# Reading a Nanobody Interface on a Dabb Family Protein

The surface the binder covers combines a helix, a group of strands and some neighbouring loops. The target is a Dabb family protein from Candidatus Egerieicola, and the sequence used may be one domain of it. On the helix, the target offers small or polar residues such as Ala27, Asp28, Ala31, Ser34 and Gln35. The strands add a mostly nonpolar stretch, including Phe5, Leu40, Ala42, Ile44, Leu56 and Cys58, interrupted by the charged Arg45. Met1, Val97 and Glu101 lie in loops at the edge.

Target sequence: MVQHFLLWRFTDEIRAGDTAPYLEQIADSVATLSQIPQVLSAGIRPLLPGGEWDFLFCVTVQDITQIPVYQNHPLHQAHQKRCQDWLVKRTAFDVQVLDNE

The binder is a nanobody, a single antibody domain with three variable loops: CDR1, CDR2 and CDR3. Residues are numbered sequentially along each chain, not by an antibody scheme.

Starting binder sequence: QVQLVESGGGLVQAGGSLRLSCAASGRTSSIYIVGWFRQAPGKEREIVGAINWGWRMLYYADSVRGRVTISRDYAQNTVYLQMNSLKPEDTAVYYCAADRRDRLIINRPPSSYDYWGQGTQVTVSS

Co-folded model of the target and the binder:
Amino acid sequence: MVQHFLLWRFTDEIRAGDTAPYLEQIADSVATLSQIPQVLSAGIRPLLPGGEWDFLFCVTVQDITQIPVYQNHPLHQAHQKRCQDWLVKRTAFDVQVLDNE
Amino acid sequence: QVQLVESGGGLVQAGGSLRLSCAASGRTSSIYIVGWFRQAPGKEREIVGAINWGWRMLYYADSVRGRVTISRDYAQNTVYLQMNSLKPEDTAVYYCAADRRDRLIINRPPSSYDYWGQGTQVTVSS
Repeated sequence: MVQHFLLWRFTDEIRAGDTAPYLEQIADSVATLSQIPQVLSAGIRPLLPGGEWDFLFCVTVQDITQIPVYQNHPLHQAHQKRCQDWLVKRTAFDVQVLDNE
Repeated sequence: QVQLVESGGGLVQAGGSLRLSCAASGRTSSIYIVGWFRQAPGKEREIVGAINWGWRMLYYADSVRGRVTISRDYAQNTVYLQMNSLKPEDTAVYYCAADRRDRLIINRPPSSYDYWGQGTQVTVSS
């Protein structure tokens, strides 16, 4: 199995205020991604304040070739449209995990 | 220790909906994953879906994807399984189970779970 991680940064306007409402809406939006057949799981975790990044995203798929398939799914496109105006930059990395333990 | 109690089962017509509840009590702060399982007569227990509480991370099995959602009420220490568009093949005893480990791979077998509820019957008539 492969995990696709993203670190995300909010706009400066959002960072200057209360980020909790945005994190809640993003978590609700990410929950819809688990209905995508290639998605074994998807979730977010807020980061501690003071760094460059605001939250960590993780999606788990069976193998690396399923990442572009998941990303092209209509549910992913809808999620991206809901959240894109809140976010200014990202970085991504992939992790190989052991299948079945 | 942790105790899990399922509720919300019953008889429903095909195409109908049910919401199952899994109420957790005891040392619930040590639970990271709640899984929903089902067992039809003569079949092995199978996963329906799971949630990791800390990540709000969700998994759904292929047989139910698009028809179920899992959610959590932190105030009541309760996890819900909303089932829609029910089919006769969804007839089973439904169980919730809890895992004390914070895992990113949450589609795990029954042997991974530390605590189990007693189950609630769901019967879908045609």

In the starting model, CDR2 lies across the strands and the helix. Its Trp55 packs on target Gly43, Ile44, Arg45, Leu56 and Cys58, while Arg56 forms salt bridges with target Glu24 and Asp28. CDR3 adds Leu104, against target Gln3 and Phe5, and Ile105, against target Met1 and Val97. Every structure here, and every gain, loss or tie, is a computer estimate and not a laboratory measurement.

Each candidate below is compared with the baseline, meaning the best design so far.

## 1. W55Y

This candidate replaces Trp55, in the middle of CDR2, with tyrosine. The predicted effect is strongly negative, and the baseline stays as it is. Trp55 covers five target residues, and its backbone hydrogen-bonds with the backbone of target Ile44. With Tyr55, the model no longer places the binder reliably, so there are no new contacts to interpret. A likely reason is size: tyrosine is aromatic too, but it has less surface to cover this nonpolar patch.

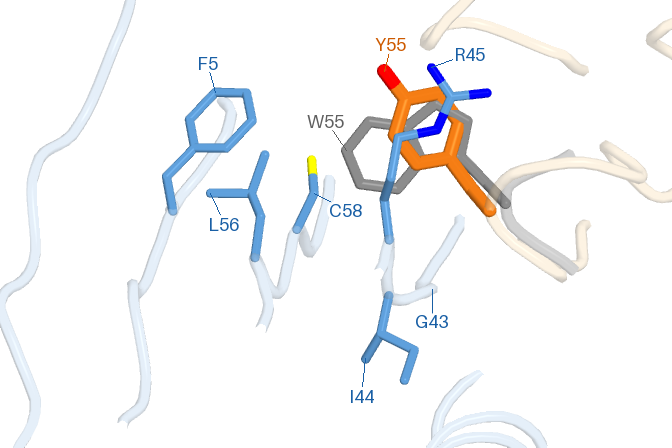
W55Y in close-up, with the old side chain in gray, the new one in orange and target residues, including Ile44, Arg45, Leu56 and Cys58, in blue. The close-ups each come from a single predicted structure, whose polar contacts are dashed; the text goes by what most predictions agree on, which may be fewer bonds.

## 2. R103L + I105V

Both changes are in CDR3. Together their predicted effect is positive, and both join the baseline. Arg103 has no lasting contact with the target, and neither does Leu103. At position 105, valine packs on target Met1 and Val97 just as isoleucine did. Valine is smaller but still nonpolar, which probably explains why those contacts survive. Nothing in the contacts accounts for the gain, and the pair can't be separated here.

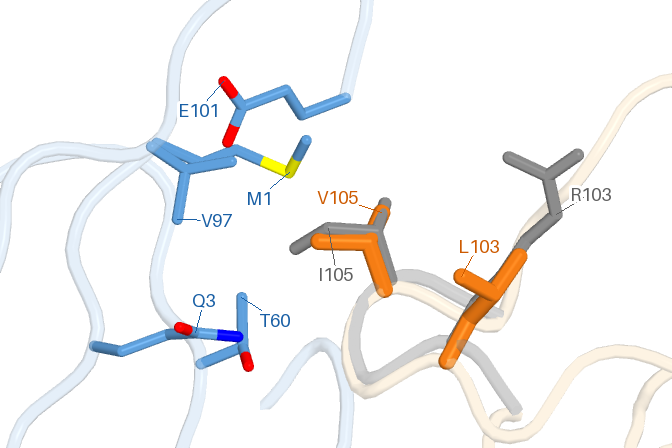
R103L and I105V in close-up, with target residues Met1, Gln3, Thr60, Val97 and Glu101.

## 3. N107P

Here the change is again in CDR3, at a residue with no stable target contact. The predicted effect is negative, so Asn107 remains. Pro107 does come within reach of target Leu40, but only marginally. A new, slight contact therefore accompanies a worse prediction, and the contacts don't explain why.

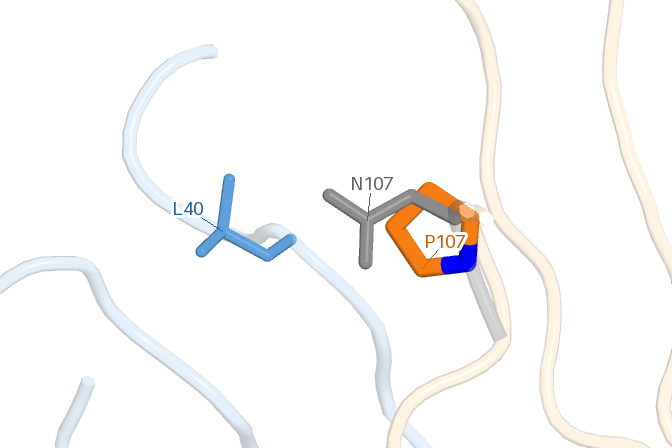
N107P in close-up, with target residue Leu40.

## 4. M57N + L104H

One change falls in CDR2 and the other in CDR3. The predicted effect of the pair is strongly negative, and neither is kept. In the baseline, Met57 packs on target Ser41, Ala42, Gly43 and Cys58. Leu104 packs on target Gln3 and Phe5, and its backbone hydrogen-bonds to target Ser41. The candidate has no dependable modelled placement. Both changes swap a nonpolar side chain for a polar one, which may suit these largely nonpolar surroundings poorly, but the result doesn't show which change matters more.

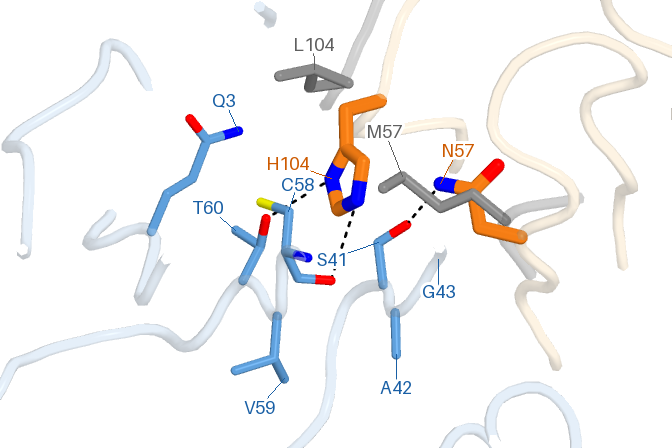
M57N and L104H in close-up, with target residues including Gln3, Ser41, Ala42, Gly43 and Cys58.

## 5. W53L

This CDR2 change replaces a large aromatic side chain with a smaller nonpolar one. Its predicted effect is positive, and Leu53 enters the baseline. Neither Trp53 nor Leu53 makes a lasting contact with the target, so the interface offers no explanation. The contrast with Trp55, two positions away, is useful: the same amino acid can be central to the modelled contact at one position and replaceable at another.

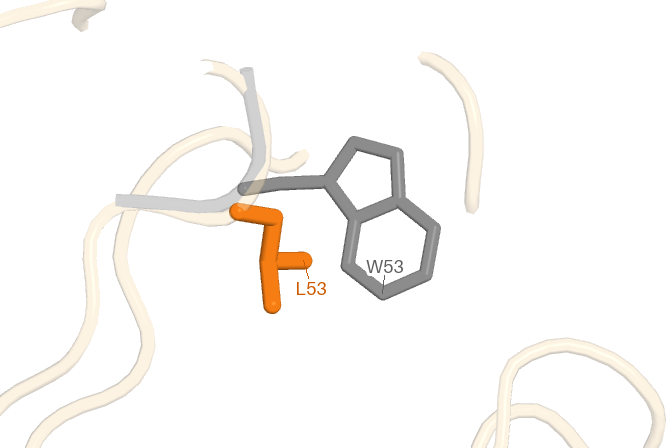
W53L in close-up, with no target residue close enough to be drawn.

## 6. Y32K + R56N + L103R

This candidate changes one residue in each variable loop, and L103R restores the arginine of the starting design. The combined predicted effect is positive, and all three changes are carried forward. Arg56 had salt bridges with target Glu24 and Asp28 and packed on target Ala27. Asn56 gives up the salt bridges, but its side chain hydrogen-bonds to the backbone of Ala27 and still packs there. Lys32 makes no lasting contact, and Arg103 only grazes target Asn100.

Elsewhere, binder Asp102 loses its salt bridge with target Arg45, and Leu104 no longer packs on target Gln3. The prediction improves despite these losses, and no single change can be given the credit.

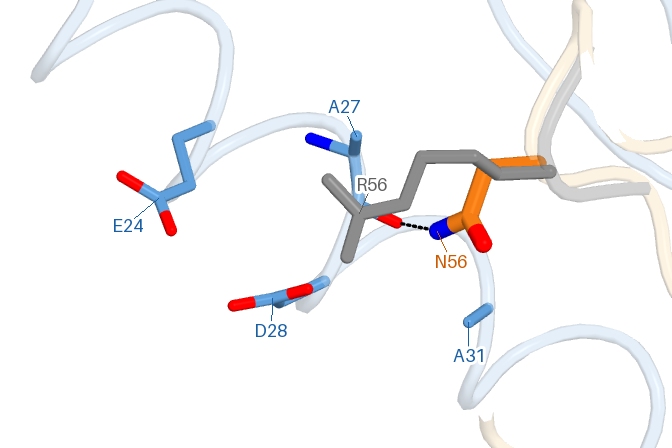
R56N in close-up, with target residues Glu24, Ala27, Asp28 and Ala31.

## 7. G54F

Gly54 sits beside Trp55 in CDR2, and this candidate gives it a large aromatic side chain. The predicted effect is strongly negative, so glycine stays. In the baseline, the backbone of Gly54 hydrogen-bonds to target Arg45. Phe54 packs on Arg45 instead, and binder Asp102 regains a salt bridge with that same target residue. These additions don't rescue the prediction. Phenylalanine may simply be too bulky for this position.

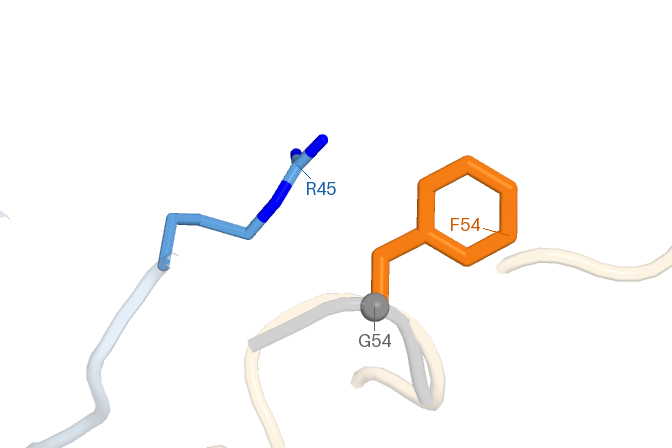
G54F in close-up, with target residue Arg45.

## 8. G54I + W55V

Two neighbouring CDR2 residues change at once. For the pair, the predicted effect is strongly negative, and the baseline is unchanged. It had a backbone hydrogen bond from Gly54 to target Arg45, and Trp55 packed on target Ile44, Arg45, Leu56 and Cys58. Neither set of contacts can be read in the candidate, whose position on the target is uncertain. Valine offers far less surface than tryptophan, a plausible contributor, though the effect of G54I is not isolated.

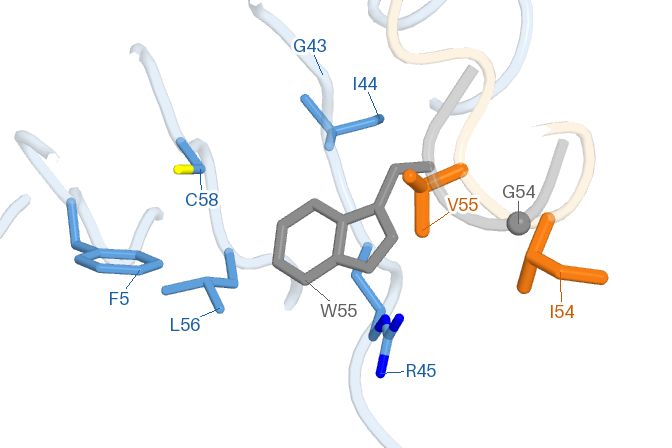
G54I and W55V in close-up, with target residues including Ile44, Arg45, Leu56 and Cys58.

## 9. G54A

Position 54 now receives the smallest possible side-chain addition. The predicted effect is close to neutral, and the baseline keeps glycine. Ala54 packs on target Arg45 in place of the backbone hydrogen bond, while Asn56 stops packing on target Ala27. Phe54 also exchanged that hydrogen bond for packing, yet fared much worse. Size is therefore a more likely explanation for the difference than the lost hydrogen bond.

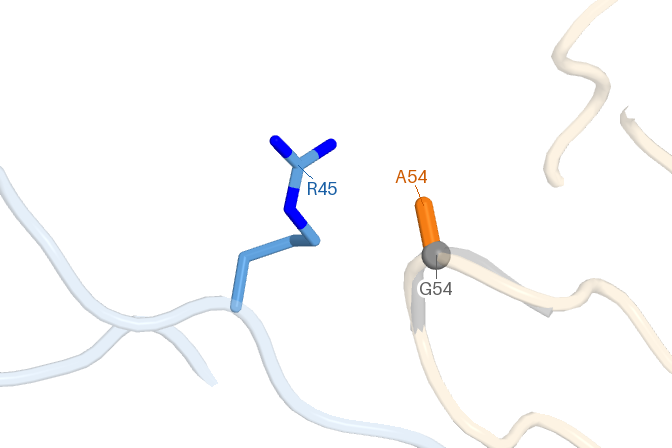
G54A in close-up, with target residue Arg45.

## 10. L58I

This change swaps one nonpolar CDR2 side chain for another of the same size but different shape. The predicted effect is positive, and Ile58 joins the baseline. Leu58 packed on target Ala31, and its backbone hydrogen-bonded to target Ser34. Ile58 keeps the hydrogen bond but packs on Ser34 instead of Ala31. The contact moves without clearly growing, so the listed contacts don't fully explain the gain.

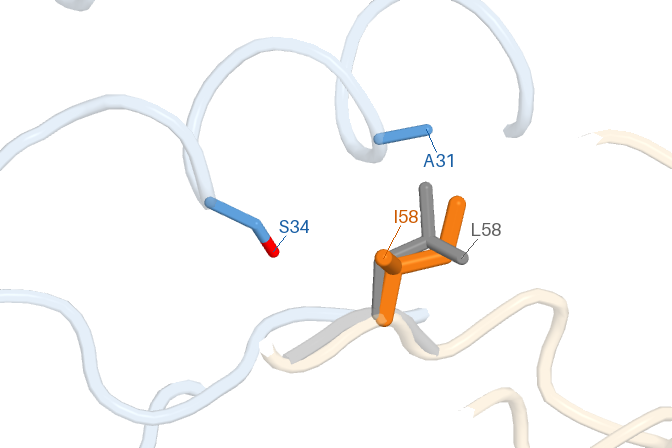
L58I in close-up, with target residues Ala31 and Ser34.

## 11. S112T

Late in CDR3, serine becomes threonine, a slightly larger residue that is also polar. The predicted effect is essentially neutral, and Ser112 stays in the baseline. Neither version makes a lasting contact with the target. A modest change away from the modelled contacts would be expected to matter little, which fits this result.

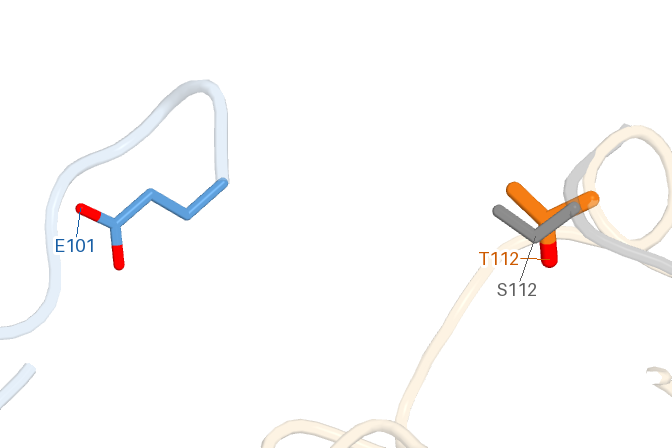
S112T in close-up, with target residue Glu101.

## 12. W55M

Trp55 is tested again, this time against a flexible nonpolar side chain. The predicted effect is strongly negative, and tryptophan remains. Met55 keeps the backbone hydrogen bond with target Ile44 and the packing on Ile44 and Arg45, but loses target Leu56 and Cys58. The backbone hydrogen bond from Gly54 to Arg45 also disappears.

There are gains: Asp102 forms a salt bridge with Arg45, and the backbone of Leu104 hydrogen-bonds to target Gln3. They don't offset the predicted loss. Methionine's smaller surface is a reasonable explanation, consistent with the earlier tyrosine result.

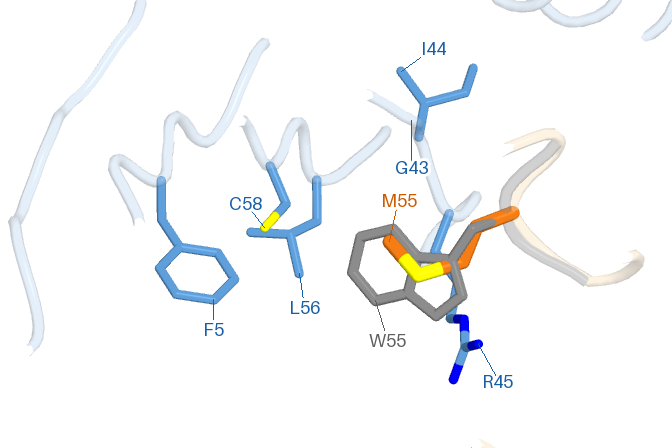
W55M in close-up, with target residues including Ile44, Arg45, Leu56 and Cys58.

## 13. I58V + D102S + R108N

One CDR2 change is combined with two in CDR3. Their joint predicted effect is negative, and none is adopted. Val58 retains the backbone hydrogen bond to target Ser34 but loses the side-chain packing there. Position 102 has no lasting target contact before or after. Arg108 forms a salt bridge with target Glu101 in the baseline, while Asn108 makes no stable contact. Leu104 gains packing on target Gln3. Losing the charge pairing at 108 may contribute, but the three changes remain entangled.

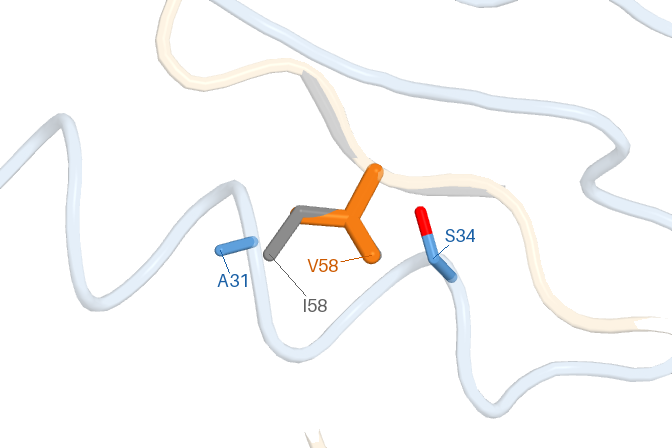
I58V in close-up, with target residues Ala31 and Ser34.

## 14. I58V + L104P

Valine returns at position 58, now with proline at CDR3 position 104. The predicted effect is strongly negative, and the baseline holds. Val58 keeps its backbone hydrogen bond to target Ser34 and adds one with the backbone of target Ala42. Leu104 packed on target Phe5, whereas Pro104 packs on target Glu101. Asn56 loses its hydrogen bond to Ala27, and Val105 loses its packing on target Val97. Exchanging a nonpolar partner for a charged one may hurt at 104, but the pair doesn't isolate that effect.

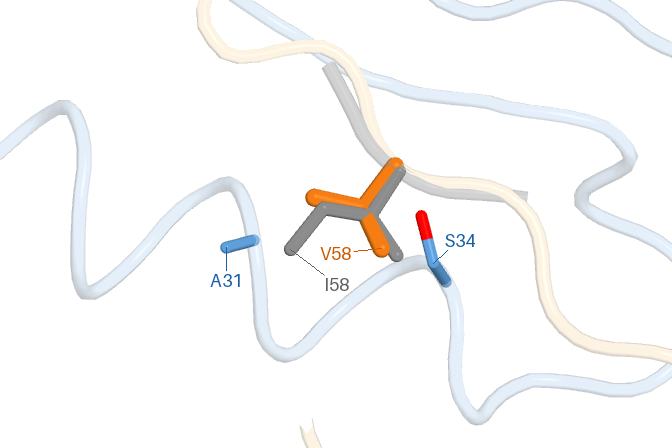
I58V in close-up, with target residues Ala31 and Ser34.

## 15. M57W + R108K

This candidate enlarges a CDR2 side chain and exchanges one positively charged CDR3 residue for another. The predicted effect is strongly negative, so both original residues stay. The baseline has Met57 packed on target Ser41, Ala42, Gly43 and Cys58, and Arg108 paired with target Glu101. The candidate's modelled position is too uncertain to show what replaces them. Since lysine preserves the positive charge, the bulk of Trp57 is one suspect, but neither change was tested alone.

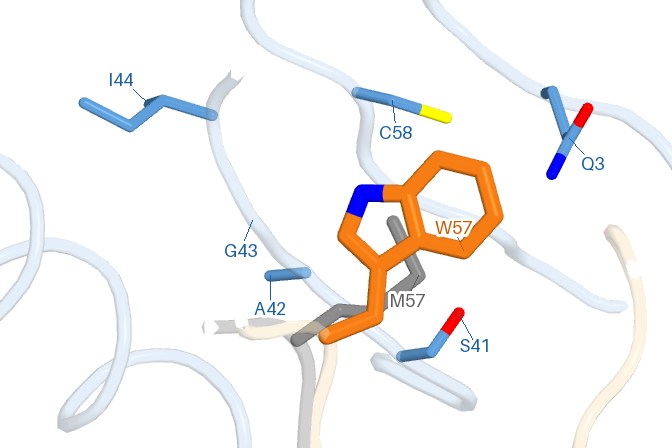
M57W in close-up, with target residues including Ser41, Ala42, Gly43 and Cys58.

## 16. W55T + N56Y + Y59V

Three CDR2 residues change together. The predicted effect is strongly negative, and the baseline is retained. It has Trp55 over target Ile44, Arg45, Leu56 and Cys58, Asn56 bonded to and packed on target Ala27, and Tyr59 packed on target Leu40. None of these contacts can be confirmed in the candidate, because the model gives no reliable arrangement. Threonine is much smaller than tryptophan, a likely part of the problem, but the shares of the other two changes are unknown.

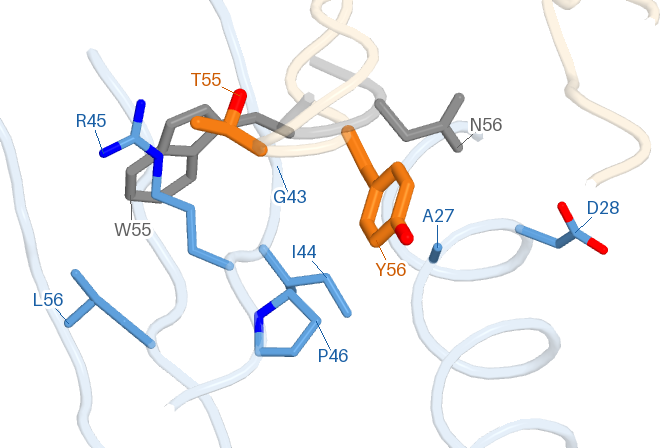
W55T and N56Y in close-up, with target residues including Ala27, Asp28, Ile44, Arg45 and Leu56.

## The best design

The best design overall is the baseline formed when L58I was adopted. It differs from the start by Y32K, W53L, R56N, L58I and I105V; Arg103 is back to its original identity. Its predicted improvement over the start is large, and the model is confident in its interface.

Final binder sequence: QVQLVESGGGLVQAGGSLRLSCAASGRTSSIKIVGWFRQAPGKEREIVGAINLGWNMIYYADSVRGRVTISRDYAQNTVYLQMNSLKPEDTAVYYCAADRRDRLVINRPPSSYDYWGQGTQVTVSS

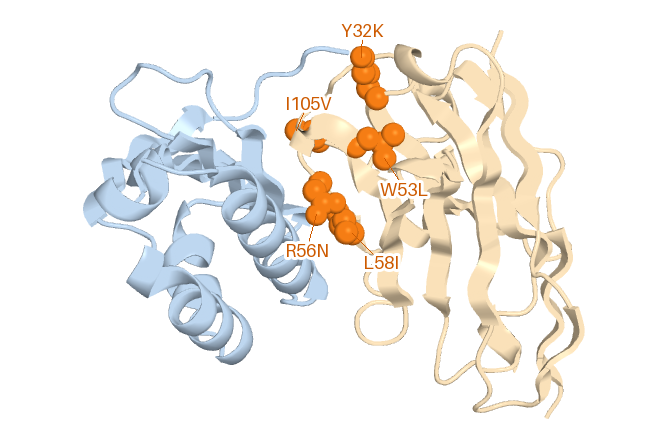
The whole final complex, with the target in pale blue, the binder in pale orange and the side chains that differ from the start as orange spheres.

## What this target wants from a binder

The predictions most clearly favor a tryptophan at position 55, covering target Ile44, Arg45, Leu56 and Cys58. Tyrosine and methionine each fare much worse alone, and valine and threonine appear only in failing combinations. Beside it, position 54 favors a small residue: alanine is about as good as glycine, while phenylalanine is strongly disfavored.

Around this center, keep Met57 against the strands. Polar asparagine and bulky tryptophan both accompany large predicted losses there, though never alone. Isoleucine is favored over leucine at 58, while valine remains unresolved. Asn56 suits the helix near target Ala27, but its benefit was never isolated. Tyr59, against target Leu40, is best left alone for now.

In CDR3, a nonpolar Leu104 and a small nonpolar residue at 105 match the nonpolar side chains nearby. Arg108 offers a charge partner for target Glu101, although its separate value is unproven. Avoid proline at 107. The framework residues Tyr60, Arg65, Gly66 and Val68 also contact the target around Ser34, Gln35 and Pro37; no change tested them, so keeping them is the cautious choice.

Finally, a longer list of contacts is not enough. Several candidates gain a salt bridge or packing and still score a negative predicted effect, while Asn56 arrives in a favored combination that gives up salt bridges. The predictions favor protecting the broad contact at Trp55 before pursuing extra contacts at the edge.